# Fitting a Helical Minibinder to a HepT-like Protein

The site on this HepT-like domain-containing protein from Variovorax poses a problem of mixed chemistry. Aromatic rings and small nonpolar residues lie among glutamines, charged side chains and exposed loop backbone. A binder has to cover the nonpolar surfaces without depriving nearby polar groups of partners.

Target sequence: MADHILQTLLLSKAQDVERALEVMLEADAKQRKVKANHPDSYDESFHAAGIAQHIQGIYTQIESLIKQAIEQTDGKLPKSETWHQDLIRLASTATSDRGPLLDAAGTRSLKEVLGFRHIARSNYAGELDPPRVFEHIANTVAAVGAAVTGVRRMFDPSDAPPDKASERDV

The starting design is an 81-residue minibinder that meets the site with two helices: SEKNSRKFLTLALELQQTAKNFKEDLEDILYELKASGSGDEEAIKKAKEKAEKLEKEFLENAKDLIKRMKEVVKKEIKESQ

Computed backbone of the complex, before any changes:
Amino acid sequence: MADHILQTLLLSKAQDVERALEVMLEADAKQRKVKANHPDSYDESFHAAGIAQHIQGIYTQIESLIKQAIEQTDGKLPKSETWHQDLIRLASTATSDRGPLLDAAGTRSLKEVLGFRHIARSNYAGELDPPRVFEHIANTVAAVGAAVTGVRRMFDPSDAPPDKASERDV
Amino acid sequence: SEKNSRKFLTLALELQQTAKNFKEDLEDILYELKASGSGDEEAIKKAKEKAEKLEKEFLENAKDLIKRMKEVVKKEIKESQ
């Protein structure tokens, strides 16, 4: 009963992260169509500001997803002043109870998005350099994919850590 | 004008994000206090100082954004005359 509830909540949160990414990609595509078809109406600063807002929100949702997943499997969370970076490191590390949530590529992409969040919080979104904002779209797509895949793998018995899989088979 | 409307919307979105950032920063303080345990006088002092700094930064940023939004409205009014 409790395990089903926790699994449902985590998977629902993963689905919400995917939905947030879809919303950002749709907004980006709409602005790129405006640029291509109606260049006199296109406003690059507006386009970039909107994307920057989406990226920050998506990062927060990924972090919340990972934090909840780690808390439920490991029973504790990082406590230092560098806990954002420590959380990502913990997510990329296997434990006796779980495999890594993030692979190396996903870890790298999420670290890039965290770096962007730091920059965006130090400046207003409209003051950010648009090419720098747009460069982080790909990192955000990759980070979402990695985090969602990692959480979904937690509930697939065939992907369980070898120690847990061996115990179950025995 | 359409240019003024887009500028206003951008500033409004930035104001929303500034409030979200402040909320998240305060939640981080609460997380860190919980991790330190009850009665840690040094952690409590650090949390208070951090919260005061964050409040100052939030209010400064919010006032600046509101001022800029009001300037956009004033420009639109002038262009309508």

All structures and outcomes here are computational predictions, untested by experiment. Each variant makes a substitution in the binder and is compared with the baseline, the best design up to that point.

1. A35G ranks about the same as the baseline. The methyl group of A35, on the binder's first helix, rests against target K79, which glycine only grazes. This small contact appears to contribute little, and alanine stays.

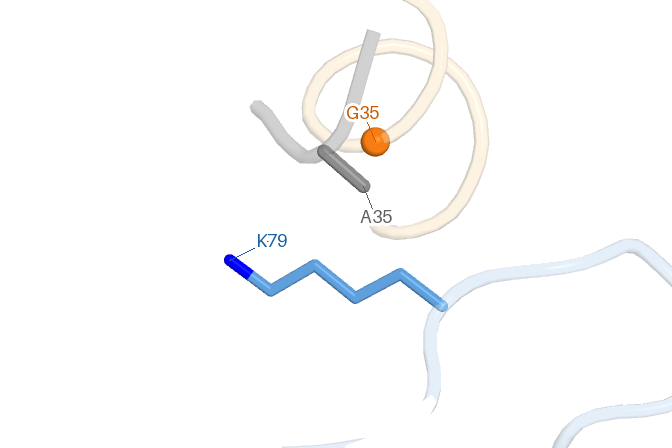
A35G beside target K79, with the old side chain in gray, the new one in orange and target residues in blue. Dashes in these pictures mark polar contacts in a single prediction; the discussion ignores those that don't recur across predictions.

2. Y31F leaves the ranking essentially unchanged. Phenylalanine still lies against target L77 and W83, but lacks the hydroxyl that hydrogen-bonds to the backbone of target P78. That bond seems dispensable while the ring remains. With nothing gained, tyrosine is kept.

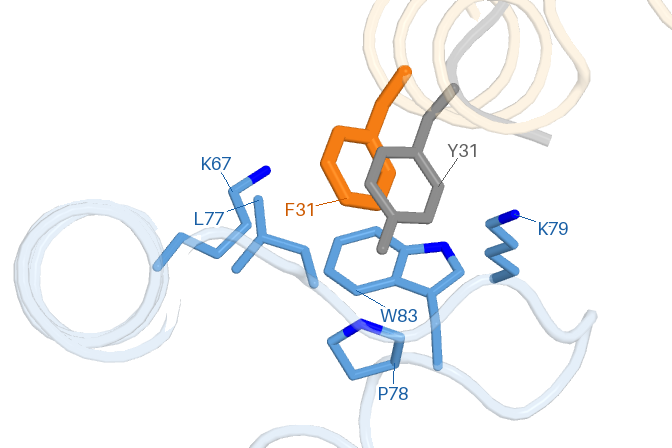
Y31F among target K67, L77, P78, K79 and W83.

3. Q17Y ranks worse. Glutamine lies against target Q56, whereas the tyrosine variant cannot be placed reliably on the target. The ring may be too bulky here, although there are no dependable contacts to confirm it.

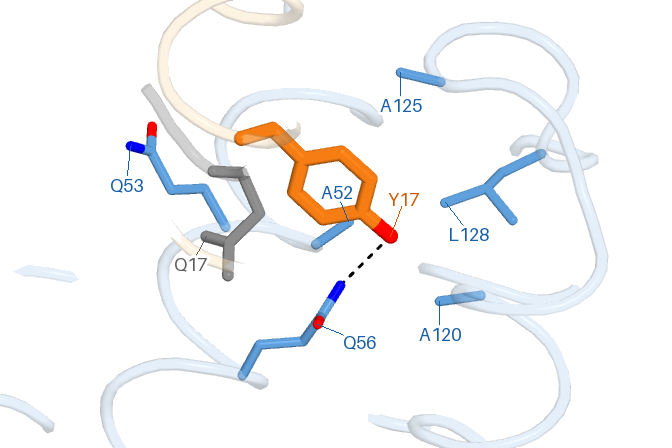
Q17Y with nearby target residues, including A52, Q53 and Q56.

4. With Y31R, the design ranks worse, and its position on the target is uncertain. Since phenylalanine is tolerated, the likely inference is that target L77 and W83 suit an aromatic ring better than a flexible, charged chain.

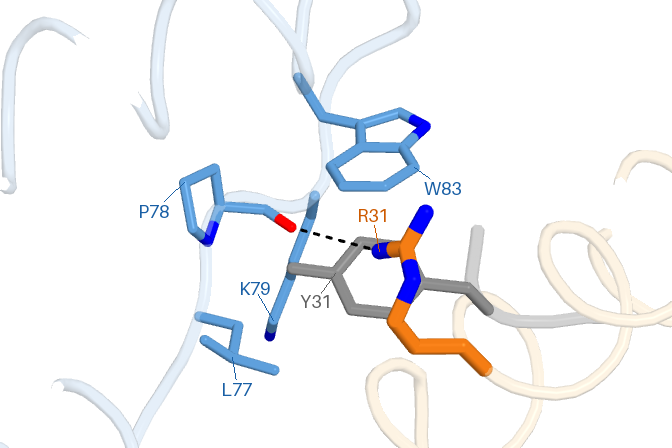
Y31R near target L77, P78, K79 and W83.

5. D64E ranks level with the baseline and is not adopted. Aspartate, on the binder's second helix, hydrogen-bonds to target Y124. Glutamate keeps the charge but is one methylene longer and finds no lasting partner, so this bond appears unnecessary in the starting design.

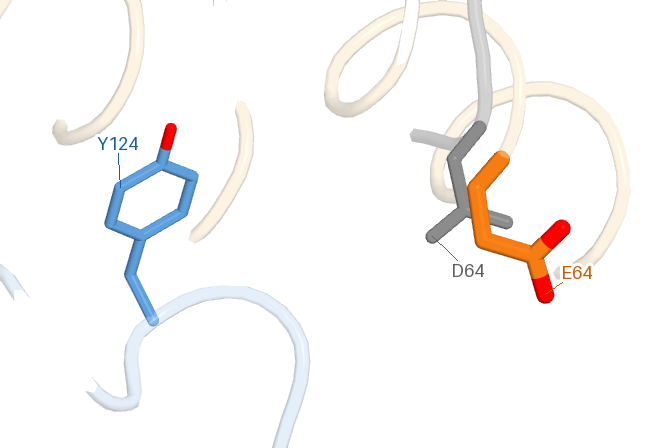
D64E beside target Y124.

6. Q17N ranks worse and yields no trustworthy model of the complex. Asparagine preserves the amide on a shorter chain. Taken with the tyrosine result, this suggests that the fit against target Q56 depends on glutamine's particular length and shape.

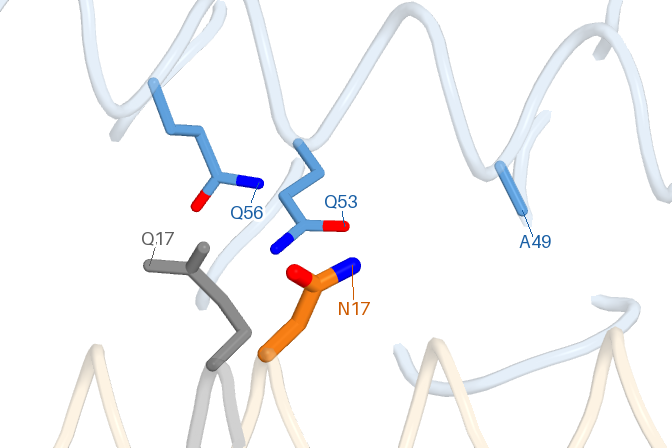
Q17N near target A49, Q53 and Q56.

7. The N21W variant ranks worse. Asparagine sits against target R121 and hydrogen-bonds to it through both side chain and backbone. With tryptophan, no reliable arrangement emerges, plausibly because a large indole cannot reproduce that compact polar fit.

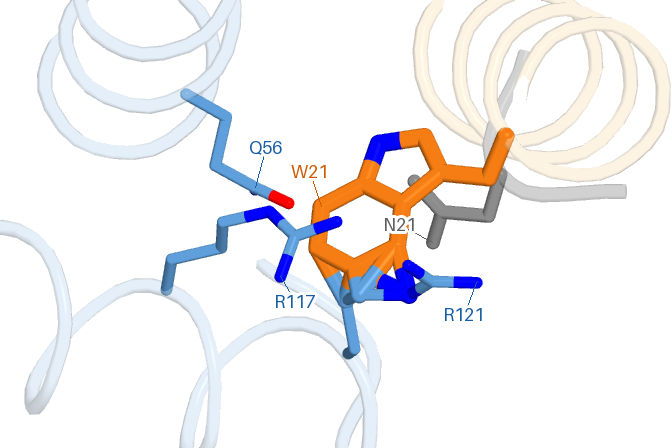
N21W with target Q56, R117 and R121.

8. E14H ranks far better and becomes the baseline. Glutamate touches target Y124 and A125 and hydrogen-bonds to the loop backbone at A125 and G126. Histidine gives up those bonds and lies against target A125 and G126. Meanwhile, binder L65 gains contact with target A125, and binder K46 loses its salt bridge to target E81. A flat, largely neutral ring may suit this loop better than a carboxylate, which is costly to remove from water and would sit near the acidic target E127.

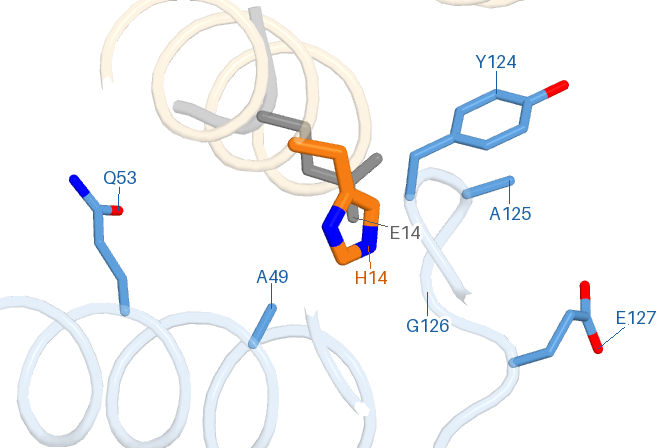
E14H with target A49, Q53 and the loop from Y124 to E127.

9. L13I ranks better and is carried forward with H14. Both isomers contact target F46 and A49, but isoleucine also reaches Q53. Elsewhere, binder T10 meets target F46, and the salt bridge from binder K46 returns. Because hydrophobicity changes little, the gain probably comes from shape: branching nearer the backbone may fit this target helix more closely.

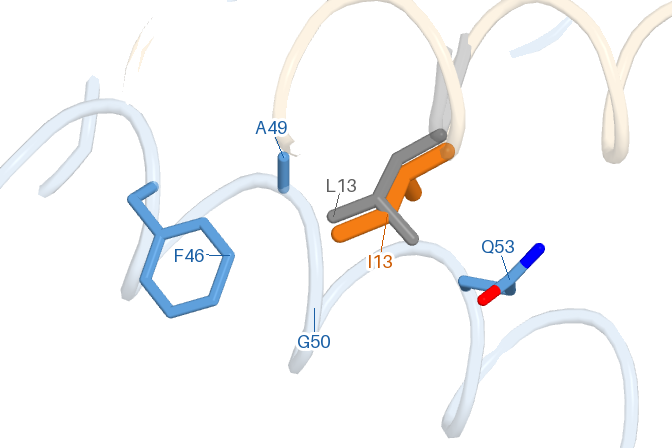
L13I against target F46, A49, G50 and Q53.

10. I13Y ranks far worse. Tyrosine still touches target F46 and A49 but trades Q53 for G50. Binder T10 loses target F46, while binder H14 loses both G126 and the contact it has with target A49 in this baseline. The larger ring seems to disturb the seating of its neighbours.

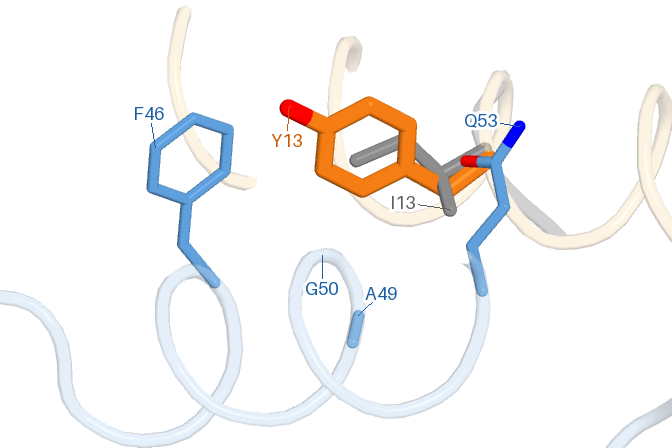
I13Y against target F46, A49, G50 and Q53.

11. With D64S, the design ranks worse. Aspartate in this baseline both touches and hydrogen-bonds to target Y124, whereas serine makes no persistent contact. Binder L65 also loses target Y124 and A125, and binder K46 its salt bridge, although binder R68 gains a hydrogen bond to the backbone of target A125. Since D64E drops its hydrogen bond without penalty, the lost charge or neighbouring packing may matter more, though the two variants have different baselines.

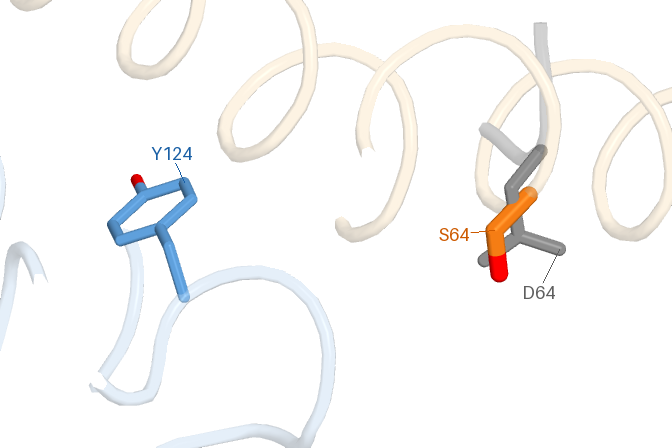
D64S beside target Y124.

12. K46G makes no appreciable difference to the ranking, and lysine stays. Glycine removes the salt bridge to target E81. That pairing comes and goes in other variants and appears to add little, as is common for ion pairs that compete with water.

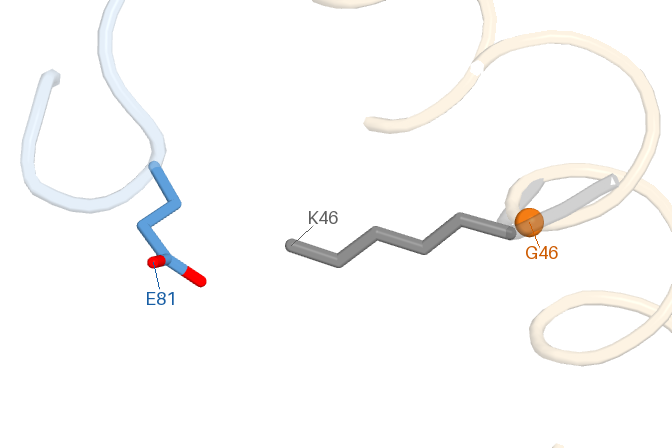
K46G beside target E81.

13. N61R ranks worse. Both side chains lie against target Y124, so the local contact does not explain the result. Binder H14 gains a hydrogen bond to the backbone of target G126, but those from binder D64 to target Y124 and binder E32 to target W83 disappear, along with the binder's K46 salt bridge. Accommodating the long arginine may shift the wider interface.

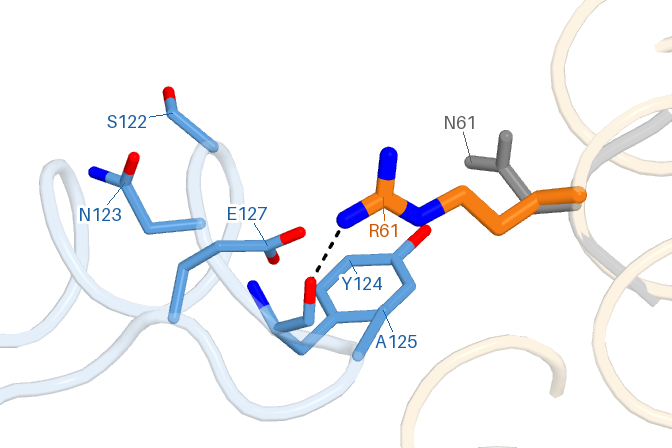
N61R near target S122, N123, Y124, A125 and E127.

14. The H14V variant ranks worse. Histidine spans target A49, A125 and G126, linking a helix to the loop, while valine reaches only A125. Removing the original negative charge therefore seems insufficient to explain histidine's advantage, and the ring's reach probably matters too.

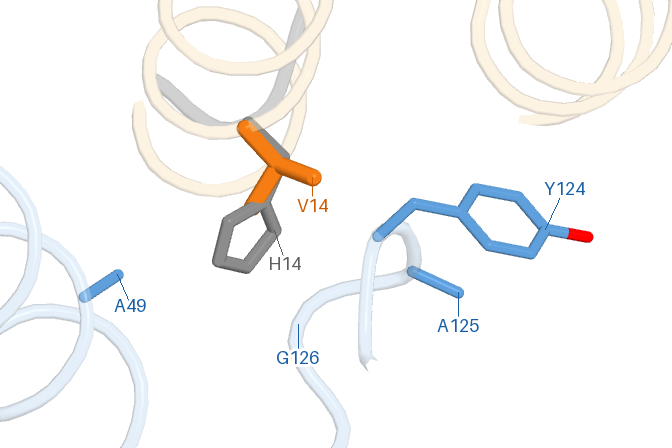
H14V among target A49, Y124, A125 and G126.

15. Q17D ranks far worse. Aspartate leaves target Q56 to touch and hydrogen-bond to Q53. Binder T10, E32 and L65 lose interactions with target F46, W83 and A125, respectively. A short, charged side chain may gain its new bond at the expense of the overall fit, consistent with a preference for glutamine's length and neutral amide.

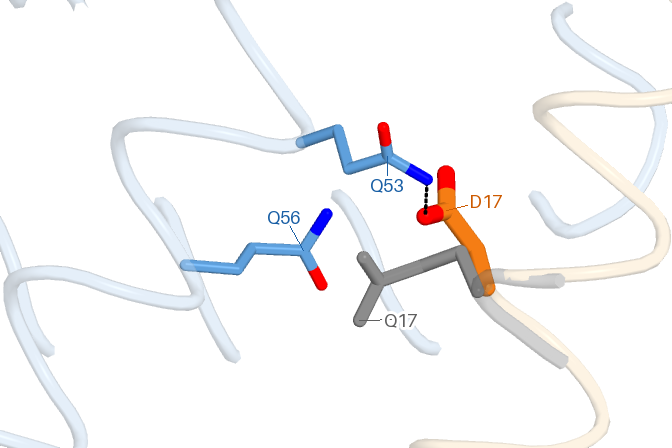
Q17D with target Q53 and Q56.

16. L65A ranks worse. Leucine covers target Y124 and A125, but alanine keeps no consistent contact. Binder T10 and H14 also part from target F46 and A49, respectively, and binder K46 loses its salt bridge. Leucine's nonpolar bulk probably braces the second helix against the loop and helps position the first.

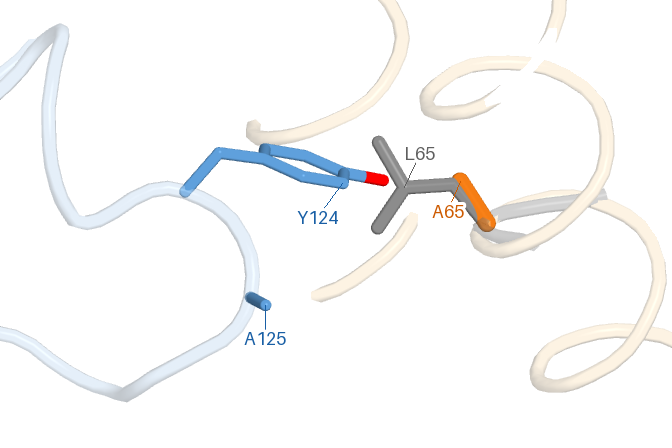
L65A beside target Y124 and A125.

The best design carries E14H and L13I. It ranks far better than the start, and its interface is predicted with confidence.

Final sequence: SEKNSRKFLTLAIHLQQTAKNFKEDLEDILYELKASGSGDEEAIKKAKEKAEKLEKEFLENAKDLIKRMKEVVKKEIKESQ

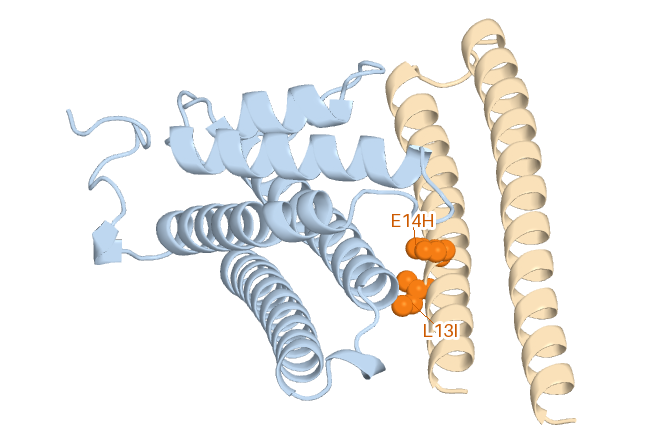
The final complex, with the target in pale blue, the binder in pale orange and the side chains from L13I and E14H as orange spheres.

For this target, the predictions favor close matching of shape along the binder's first helix. Position 13 suits isoleucine against target F46, A49 and Q53, and position 14 suits histidine between target A49 and the loop at A125 and G126. Glutamine is preferred at 17, facing target Q56, and asparagine at 21, facing target R121. Position 31 favors an aromatic ring against target L77 and W83, with the hydroxyl optional. Binder E24 pairs with target R117 and R121, and binder D25 with R121, although no variant tests these acids.

On the second helix, the predictions favor surrounding target Y124 with asparagine at 61, an acidic residue at 64 and leucine at 65. The contacts from binder positions 35 and 46 appear expendable. The choices to avoid, according to the models, are large aromatics at 13, 17 or 21, shorter side chains at 14, 17, 64 or 65, and arginine at 31 or 61.